# Swapping residues in a nanobody against COX assembly mitochondrial protein

The target is COX assembly mitochondrial protein from land plants (Embryophyta).

Target sequence: MGSYVEQARENHVKKKVEEALRSKMKAKALMECDQYVSKYAQCATGRTFSVVWTCRKQARELNTCLHQFTNDNVLEEMKRAYMVQEEGKVSASAI

Starting nanobody, numbered sequentially rather than by an antibody scheme: QVQLQESGGGLVQAGGSLRLSCAASGNIFDILILGWYRQAPGKEREFVAAIDFLGIINYADSVKGRFTISRDNAKNTVYLQMNSLKPEDTAVYYCASFQEDYWGQGTQVTVSS

The predicted pose of the binder on its target:
Amino acid sequence: MGSYVEQARENHVKKKVEEALRSKMKAKALMECDQYVSKYAQCATGRTFSVVWTCRKQARELNTCLHQFTNDNVLEEMKRAYMVQEEGKVSASAI
Amino acid sequence: QVQLQESGGGLVQAGGSLRLSCAASGNIFDILILGWYRQAPGKEREFVAAIDFLGIINYADSVKGRFTISRDNAKNTVYLQMNSLKPEDTAVYYCASFQEDYWGQGTQVTVSS
């Protein structure tokens, strides 16, 4: 009975950490793709209607760039780096 | 693979309100421009509203001032608040990704007089 409750708590913590890593991944992707964000924004800013159709090419190009930084491989690398950092904190506090 | 799931439709009296939700699963950047079409029986599909990831919003003239679109990027969810509903708003409402030309199953909205 106690192992089910403890597993549920651990799963909740994993979900919170994963959501934080996903947020960081998205922020990094927007930074890395800034030229494409700027191109989309220039197209969209002067067009209060028809943005949906007129700026589709710029939106697709931006999406292609963003996918380079927001795929499952990138997320898994960030998870591994987080786990290494947490292990280092435990080791450093052992003195 | 992005999936779009609409909810919040139903039957409402004229002058009433409904709030539609569209939950997207998958990579948020597959849904850079997200919004709503609607289709009434025997009519062409009609653009309703769209919002992009920068917060730029477009409305069809027929819903402007009555409908409000909003977006929660953390939840990958877009909302359509529909106020002052009229019988001519009766339609199936589809959540759509506008850059990928992809849409969900639809949710029925029926406005009775």

All structures and binding outcomes here are computed predictions, not laboratory measurements.

## Round 1: I28T and N58L

With I28T in CDR1 and N58L in CDR2, predicted affinity falls. Binder Ile28 rests against target Lys26, while binder Asn58 only grazes the target loop around Phe49. The variant cannot be placed reliably on the target, so neither swap can be singled out. The starting design remains the parent sequence.

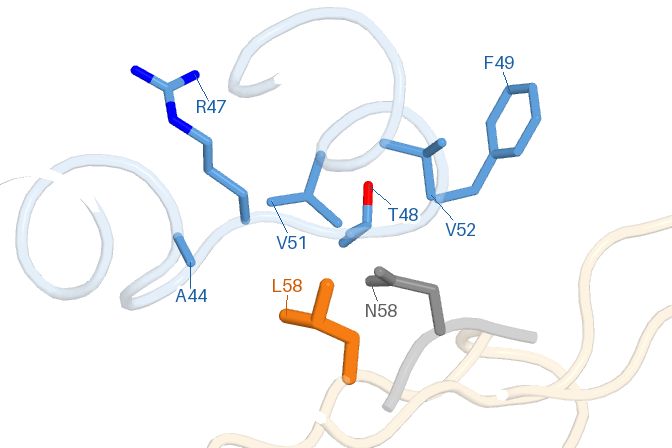
N58L near target Thr48, Phe49 and Val51, with the old side chain gray, the new one orange and target residues blue. In every panel, a dashed line is a polar contact in that particular model; the text counts only contacts that most of the models share.

## Round 2: F53L

The CDR2 swap F53L is predicted to be deleterious and is dropped. Binder Phe53 lies against target Leu30, Tyr40 and Leu62. The smaller leucine may fill this hydrophobic patch less well in the present sequence, though the variant gives no dependable structure to check.

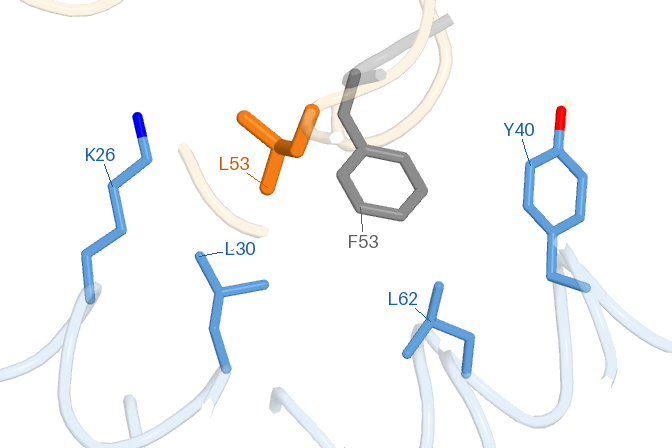
F53L beside target Leu30, Tyr40 and Leu62.

## Round 3: D30E and A50V

Predicted affinity falls when D30E in CDR1 is paired with A50V in CDR2. Binder Asp30 hydrogen-bonds to target Asn63 and His67, and binder Ala50 just reaches target Val52. Both replacements are larger and might upset the fit, but the variant's placement is uncertain. Neither is kept.

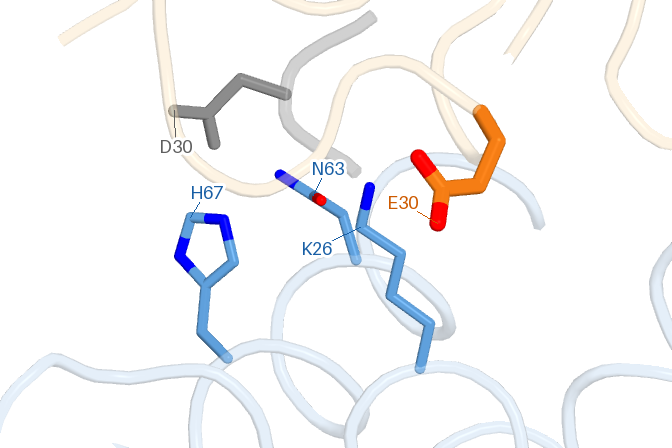
D30E laid onto the parent's pose, near target Lys26, Asn63 and His67.

## Round 4: F29Y and L32V

Together, F29Y and L32V in CDR1 are predicted to be beneficial. Binder Tyr29 keeps the old ring's contacts with target Lys26 and Thr70 but leaves Leu30 and Leu66. Binder Val32, although shorter than leucine, adds target Tyr40 and Ala59 to Leu62 and Asn63.

Elsewhere, binder Asn58 gains a hydrogen bond to the target's Val51 backbone, and binder Gln99 settles against target Ala59 and Arg60. A compact valine may let the surfaces sit closer, but the credit belongs to the pair. This becomes the parent sequence.

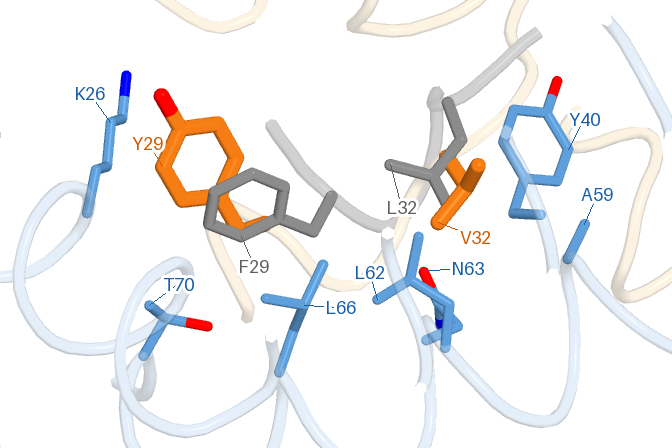
F29Y and L32V among target Lys26, Tyr40, Ala59, Leu62 and Thr70.

## Round 5: G26N, Y29D and V32T

With G26N, Y29D and V32T, all in CDR1, predicted affinity falls sharply. Binder Gly26 only skims target Asp72, but binder Tyr29 and Val32 supply the packing just described. Trading a ring for a charge and a methyl for a hydroxyl plausibly weakens it, although no trustworthy complex emerges. The parent sequence stands.

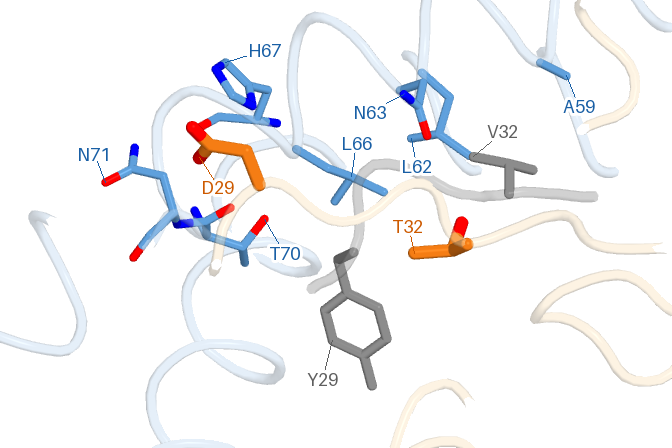
Y29D and V32T laid onto the parent's pose, near target Leu62, Asn63 and Thr70.

## Round 6: I28N, L54F and I56N

Predicted affinity rises with I28N in CDR1 plus L54F and I56N in CDR2. Binder Ile28 leans on target Arg22 and Met25. Asparagine, whose amide both donates and accepts hydrogen bonds, keeps Met25, adds Asn71 and bonds to Arg22 and Asp72, with a backbone bond to Thr70.

Binder Phe54 covers target Val37, Tyr40 and Leu62, where leucine met Tyr40 and Ala41, and binder Phe53 withdraws from Tyr40 and Leu62. Binder residue 56 shifts from target Ala44 to Val51. All three swaps carry forward, their separate contributions unknown.

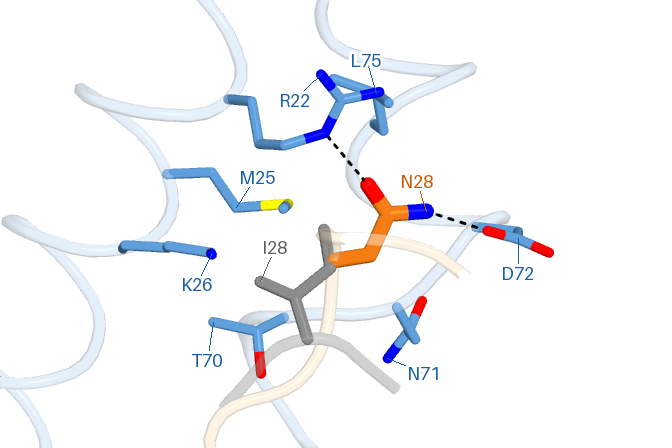
I28N near target Arg22, Met25, Thr70, Asn71 and Asp72.

## Round 7: Q99E and E100Y

The CDR3 pair Q99E and E100Y is predicted to be deleterious. Binder Glu99 retains target Ala59 and Arg60 but loses glutamine's packing and hydrogen bond with Asn63. Binder Tyr100 takes up Asn63 and lies against Arg60, while binder Asn27 loses target Arg22 and Lys26. The gains apparently fail to offset the losses, and the pair is discarded.

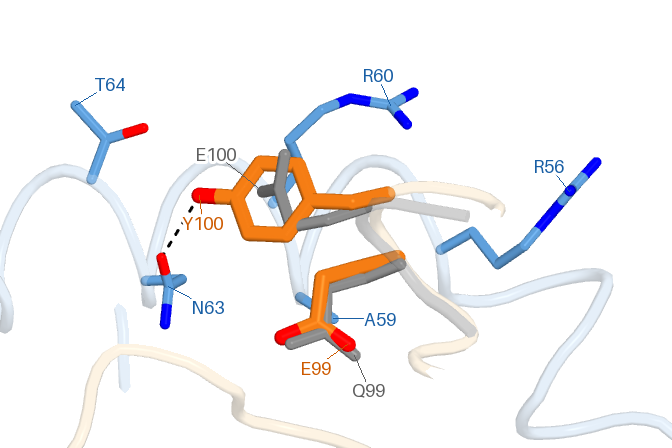
Q99E and E100Y beside target Ala59, Arg60 and Asn63.

## Round 8: E100Y

Alone, E100Y is predicted to be neutral. The tyrosine rests on target Asn63, which glutamate hardly reaches, but binder Asp30 loses a backbone hydrogen bond to target His67. A local gain may thus be cancelled in another loop. The parent sequence keeps Glu100.

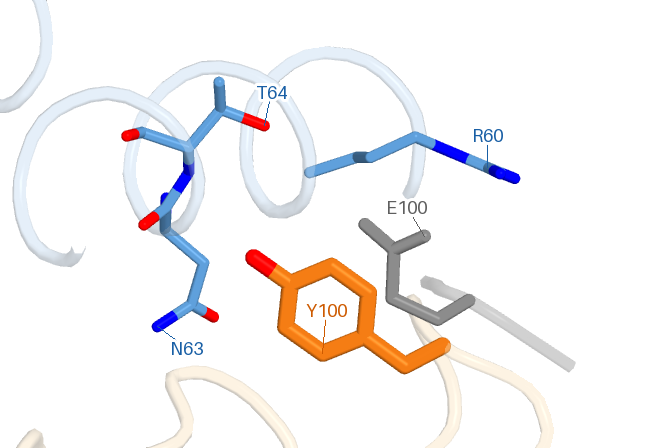
E100Y near target Arg60, Asn63 and Thr64.

## Round 9: N28T, F98I and E100N

Combining N28T, F98I and E100N makes predicted affinity fall steeply. Binder Thr28 holds no stable contact, forfeiting asparagine's hydrogen bonds. In CDR3, Ile98 preserves the packing with target Trp53 and the backbone bond to Arg56, and binder Asn100 remains marginal. Position 28 shows the clearest loss, but its effect is not isolated. None is retained.

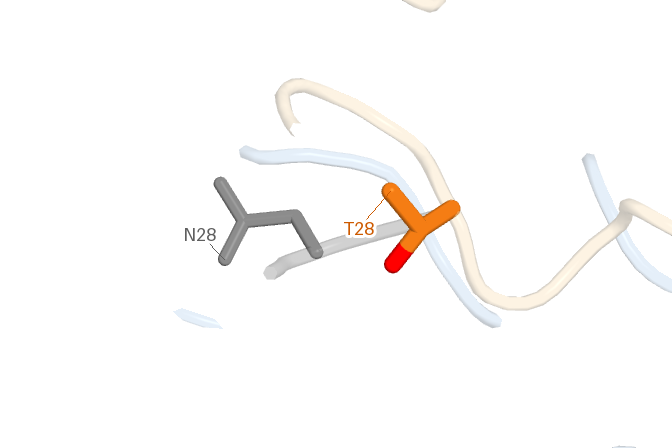
N28T with the old binder laid onto the new pose and no target residue near enough to draw.

## Round 10: F53L

On the current parent sequence, F53L is predicted to be beneficial and is adopted. Binder Phe53 by now contacts only target Leu30, and leucine merely brushes Leu66. Binder Phe54 takes over target Leu30, and the binder's framework Ala74 gains a backbone bond to target Lys26.

Compare round 2, where position 54 was still leucine. With Phe54 now covering the hydrophobic patch, the neighbouring ring may be redundant or in the way. A swap's value depends on the sequence around it.

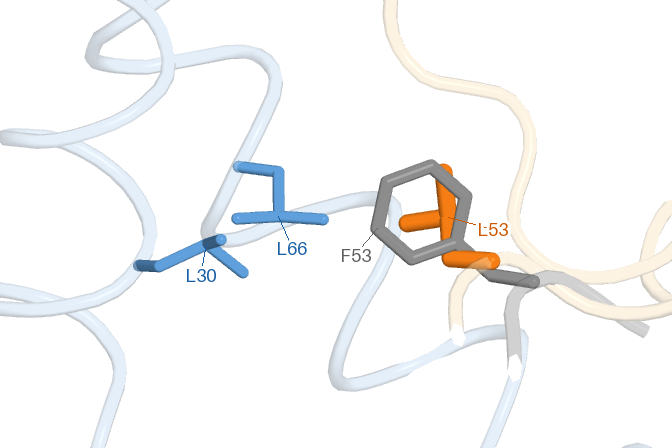
F53L beside target Leu30 and Leu66.

## Round 11: N58A

N58A leaves predicted affinity about level. Alanine keeps target Phe49 but gives up Val52, while the binder's framework Phe47 also meets Phe49. The amide seems dispensable here, yet removing it offers no advantage, so binder Asn58 stays.

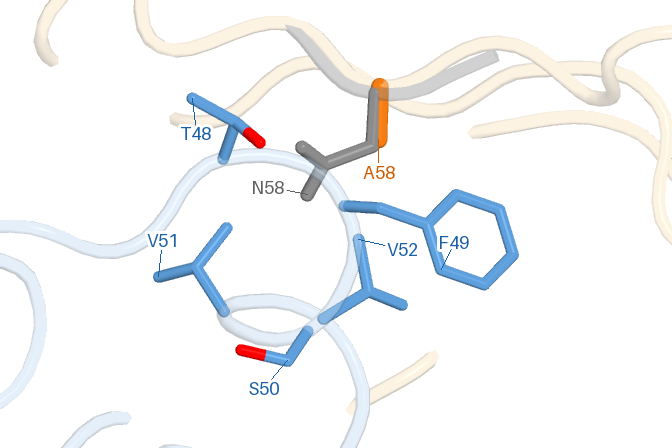
N58A near target Phe49, Ser50 and Val52.

## Round 12: N28V and F54I

N28V with F54I is predicted to be strongly deleterious. Binder Val28 has no polar side chain to bond with target Arg22 and Asp72, and makes no lasting contact. Binder Ile54 reaches target Tyr40 and Ala41 but abandons Leu30, Val37 and Leu62. Either the lost bonds or the reduced hydrophobic coverage could be responsible, and both swaps are dropped.

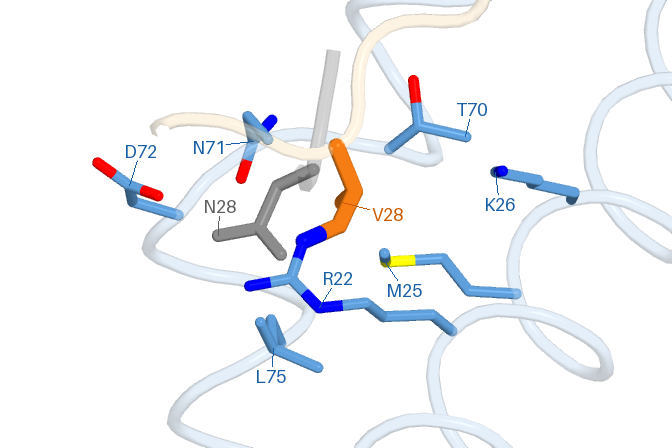
N28V with target Arg22, Met25, Asn71 and Asp72.

## Round 13: Q99E

By itself, Q99E is predicted to be neutral and is not adopted. Glutamate again loses target Asn63 while keeping Ala59, Arg60 and the backbone bond to Arg60, so the bond to Asn63 appears optional. Each swap from round 7 is therefore tolerated singly, though this one is tested on a later parent sequence.

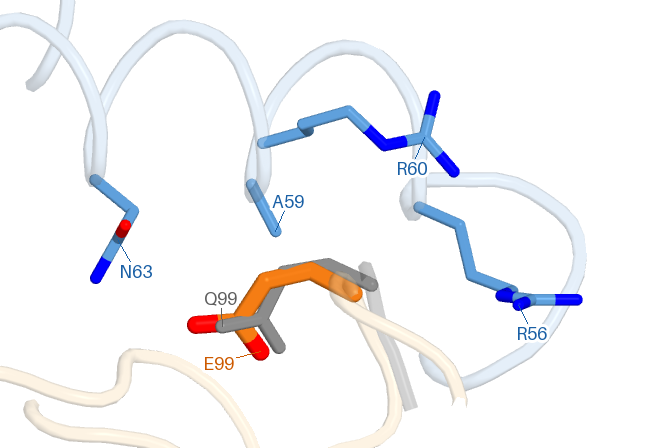
Q99E beside target Ala59, Arg60 and Asn63.

## Round 14: D30Y and E100Y

With D30Y and E100Y, predicted affinity rises. Binder Asp30 forms a salt bridge with target Lys26. Tyrosine instead hydrogen-bonds to that residue's backbone and extends the packing from target Lys26 and Leu66 to Leu30 and Thr70, while its own backbone bonds to Asn63 rather than His67. Binder Tyr100 lies against target Arg60 and Asn63.

CDR1 also rearranges: binder Asn27 moves to target Asn71 and Asp72, and binder Asn28 loses its bond to Arg22. Since E100Y was neutral earlier, Tyr30 may matter more, but it is never tested alone. Both enter the parent sequence.

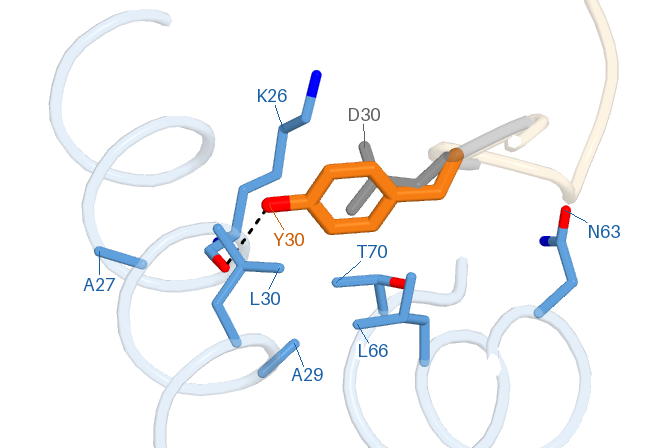
D30Y among target Lys26, Leu30, Leu66 and Thr70.

## Round 15: Y30D and V32M

Predicted affinity falls a long way with Y30D and V32M. The reversion removes the binder's ring from target Leu30 and Leu66, and methionine may be too long for valine's place among target Tyr40, Ala59 and Leu62. With no reliable placement, both explanations remain tentative. The parent sequence is unchanged.

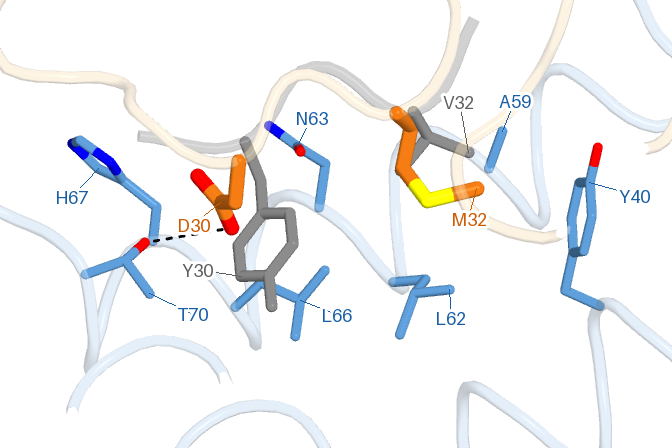
Y30D and V32M near target Tyr40, Leu62, Asn63 and Leu66.

## Round 16: V32T

The single swap V32T is predicted to be deleterious. Threonine keeps target Tyr40 and Ala59 and adds a hydrogen bond to Asn63, but loses packing with Leu62 and Asn63. Because the two side chains are similar in shape, this suggests that the site prefers a methyl to a hydroxyl, which is costly to remove from water. Binder Val32 stays.

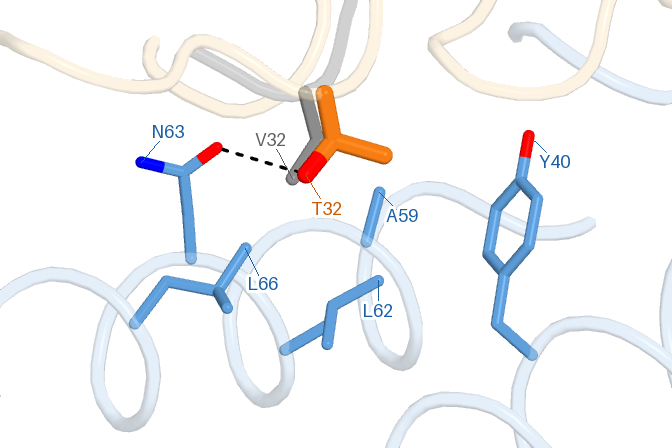
V32T among target Tyr40, Ala59, Leu62 and Asn63.

## Round 17: N27L, Y30L and F98Q

N27L, Y30L and F98Q together are predicted to be highly deleterious. Binder Leu27 leaves target Asn71 and Asp72 for Arg22 and Lys26. Leucine at binder position 30 keeps tyrosine's packing partners but not its hydrogen bonds. Binder Gln98 loses target Trp53 and Arg56, and binder Tyr29 loses target Arg22 and Met25. The losses are too widespread to assign to one swap, and all are rejected.

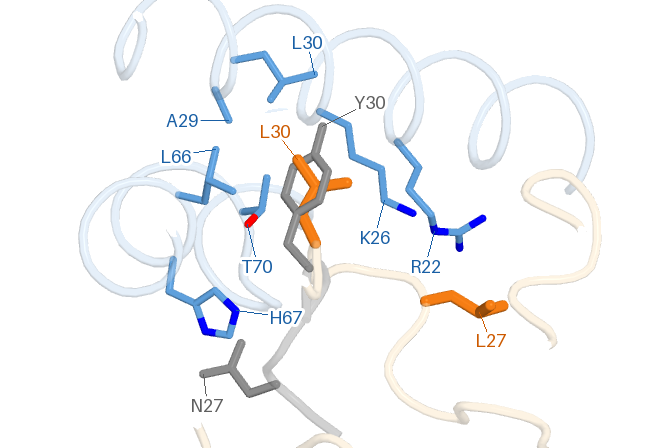
Y30L and N27L near target Arg22, Lys26, Leu30 and Leu66.

## Round 18: Q99F

After Q99F, predicted affinity falls sharply. The backbone bond to target Arg60 survives, but the side chain leaves Ala59, Arg60 and Asn63 for Val52, Trp53 and Arg56. Binder Asn27 also loses target Asn71 and Asp72. The ring may shift the whole binder by entering a region that binder Phe98 already serves. Gln99 is kept.

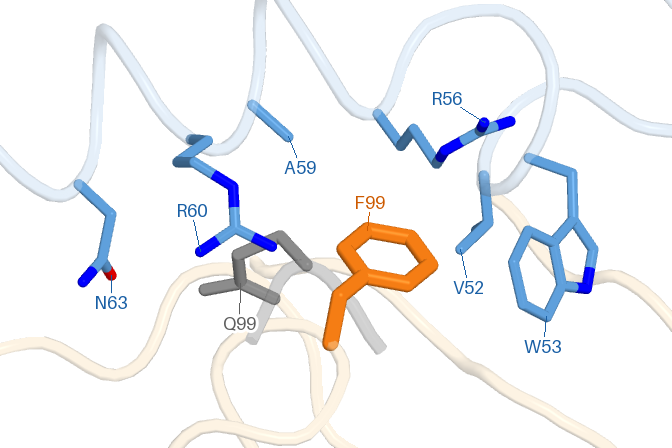
Q99F with target Val52, Trp53, Arg56 and Arg60.

## Round 19: Y30W, F98Y and Y100S

The combination of Y30W, F98Y and Y100S is predicted to be strongly deleterious. Binder Trp30 loses target Thr70 and the backbone bond to Asn63, and binder Ser100 gives up the packing with Arg60 and Asn63. Binder Tyr98 keeps its contacts and adds target Val52, but the binder's framework Tyr37 loses target Trp53. Any of these changes might contribute, and no swap is kept.

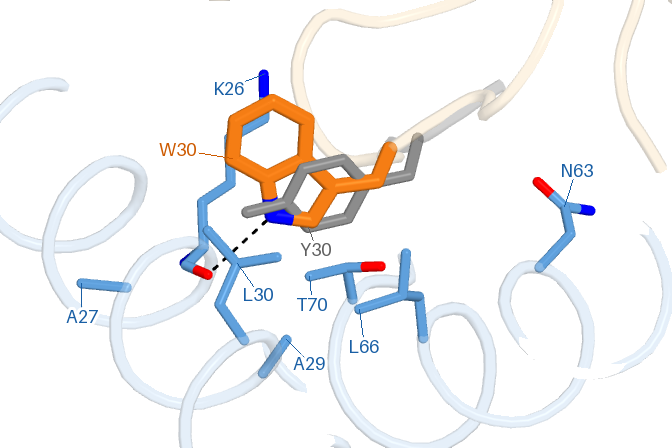
Y30W beside target Lys26, Leu30, Leu66 and Thr70.

## The final design

The best design is the parent sequence from round 14, with predicted affinity far above the start and a confidently modelled interface. It carries I28N, F29Y, D30Y, L32V, F53L, L54F, I56N and E100Y.

Final sequence: QVQLQESGGGLVQAGGSLRLSCAASGNNYYIVILGWYRQAPGKEREFVAAIDLFGNINYADSVKGRFTISRDNAKNTVYLQMNSLKPEDTAVYYCASFQYDYWGQGTQVTVSS

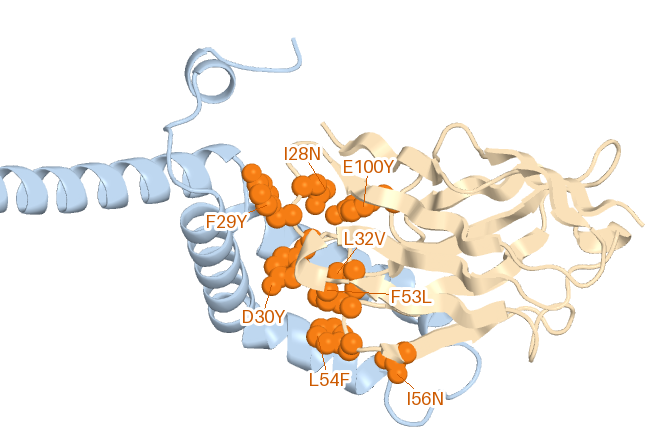
The final complex, with the target pale blue, the binder pale orange and side chains that differ from the start as orange spheres.

## What this target wants

In CDR1, the predictions favor side chains that combine packing with hydrogen bonding. Binder Tyr29 spans target Arg22, Met25 and the Thr70 to Asp72 stretch, binder Tyr30 covers target Lys26, Leu30 and Leu66, and binder Asn27 bonds to the target's Asp72 backbone. Binder position 32 does best with compact, nonpolar valine. Binder Asn28 is not among the final contacts, but both combinations replacing it fare poorly.

In CDR2, the predictions favor one aromatic ring over target Tyr40 and Leu62, finally supplied by binder Phe54 with the smaller Leu53 beside it. Binder Asp52, never varied, hydrogen-bonds to target Tyr40.

In CDR3, binder Phe98 joins framework Tyr37 on target Trp53, and the backbones of binder residues 98 and 99 bond to target Arg56 and Arg60. Slender, polar glutamine suits position 99, while tyrosine at 100 adds contact without a predicted gain on its own.

The predictions argue against threonine at binder position 32, phenylalanine at 99, Glu99 paired with Tyr100, and removing the ring at 53 before position 54 supplies one. Less directly, because the evidence comes from combined swaps, they also discourage replacing the binder's Tyr29, Tyr30, Phe54 or Phe98.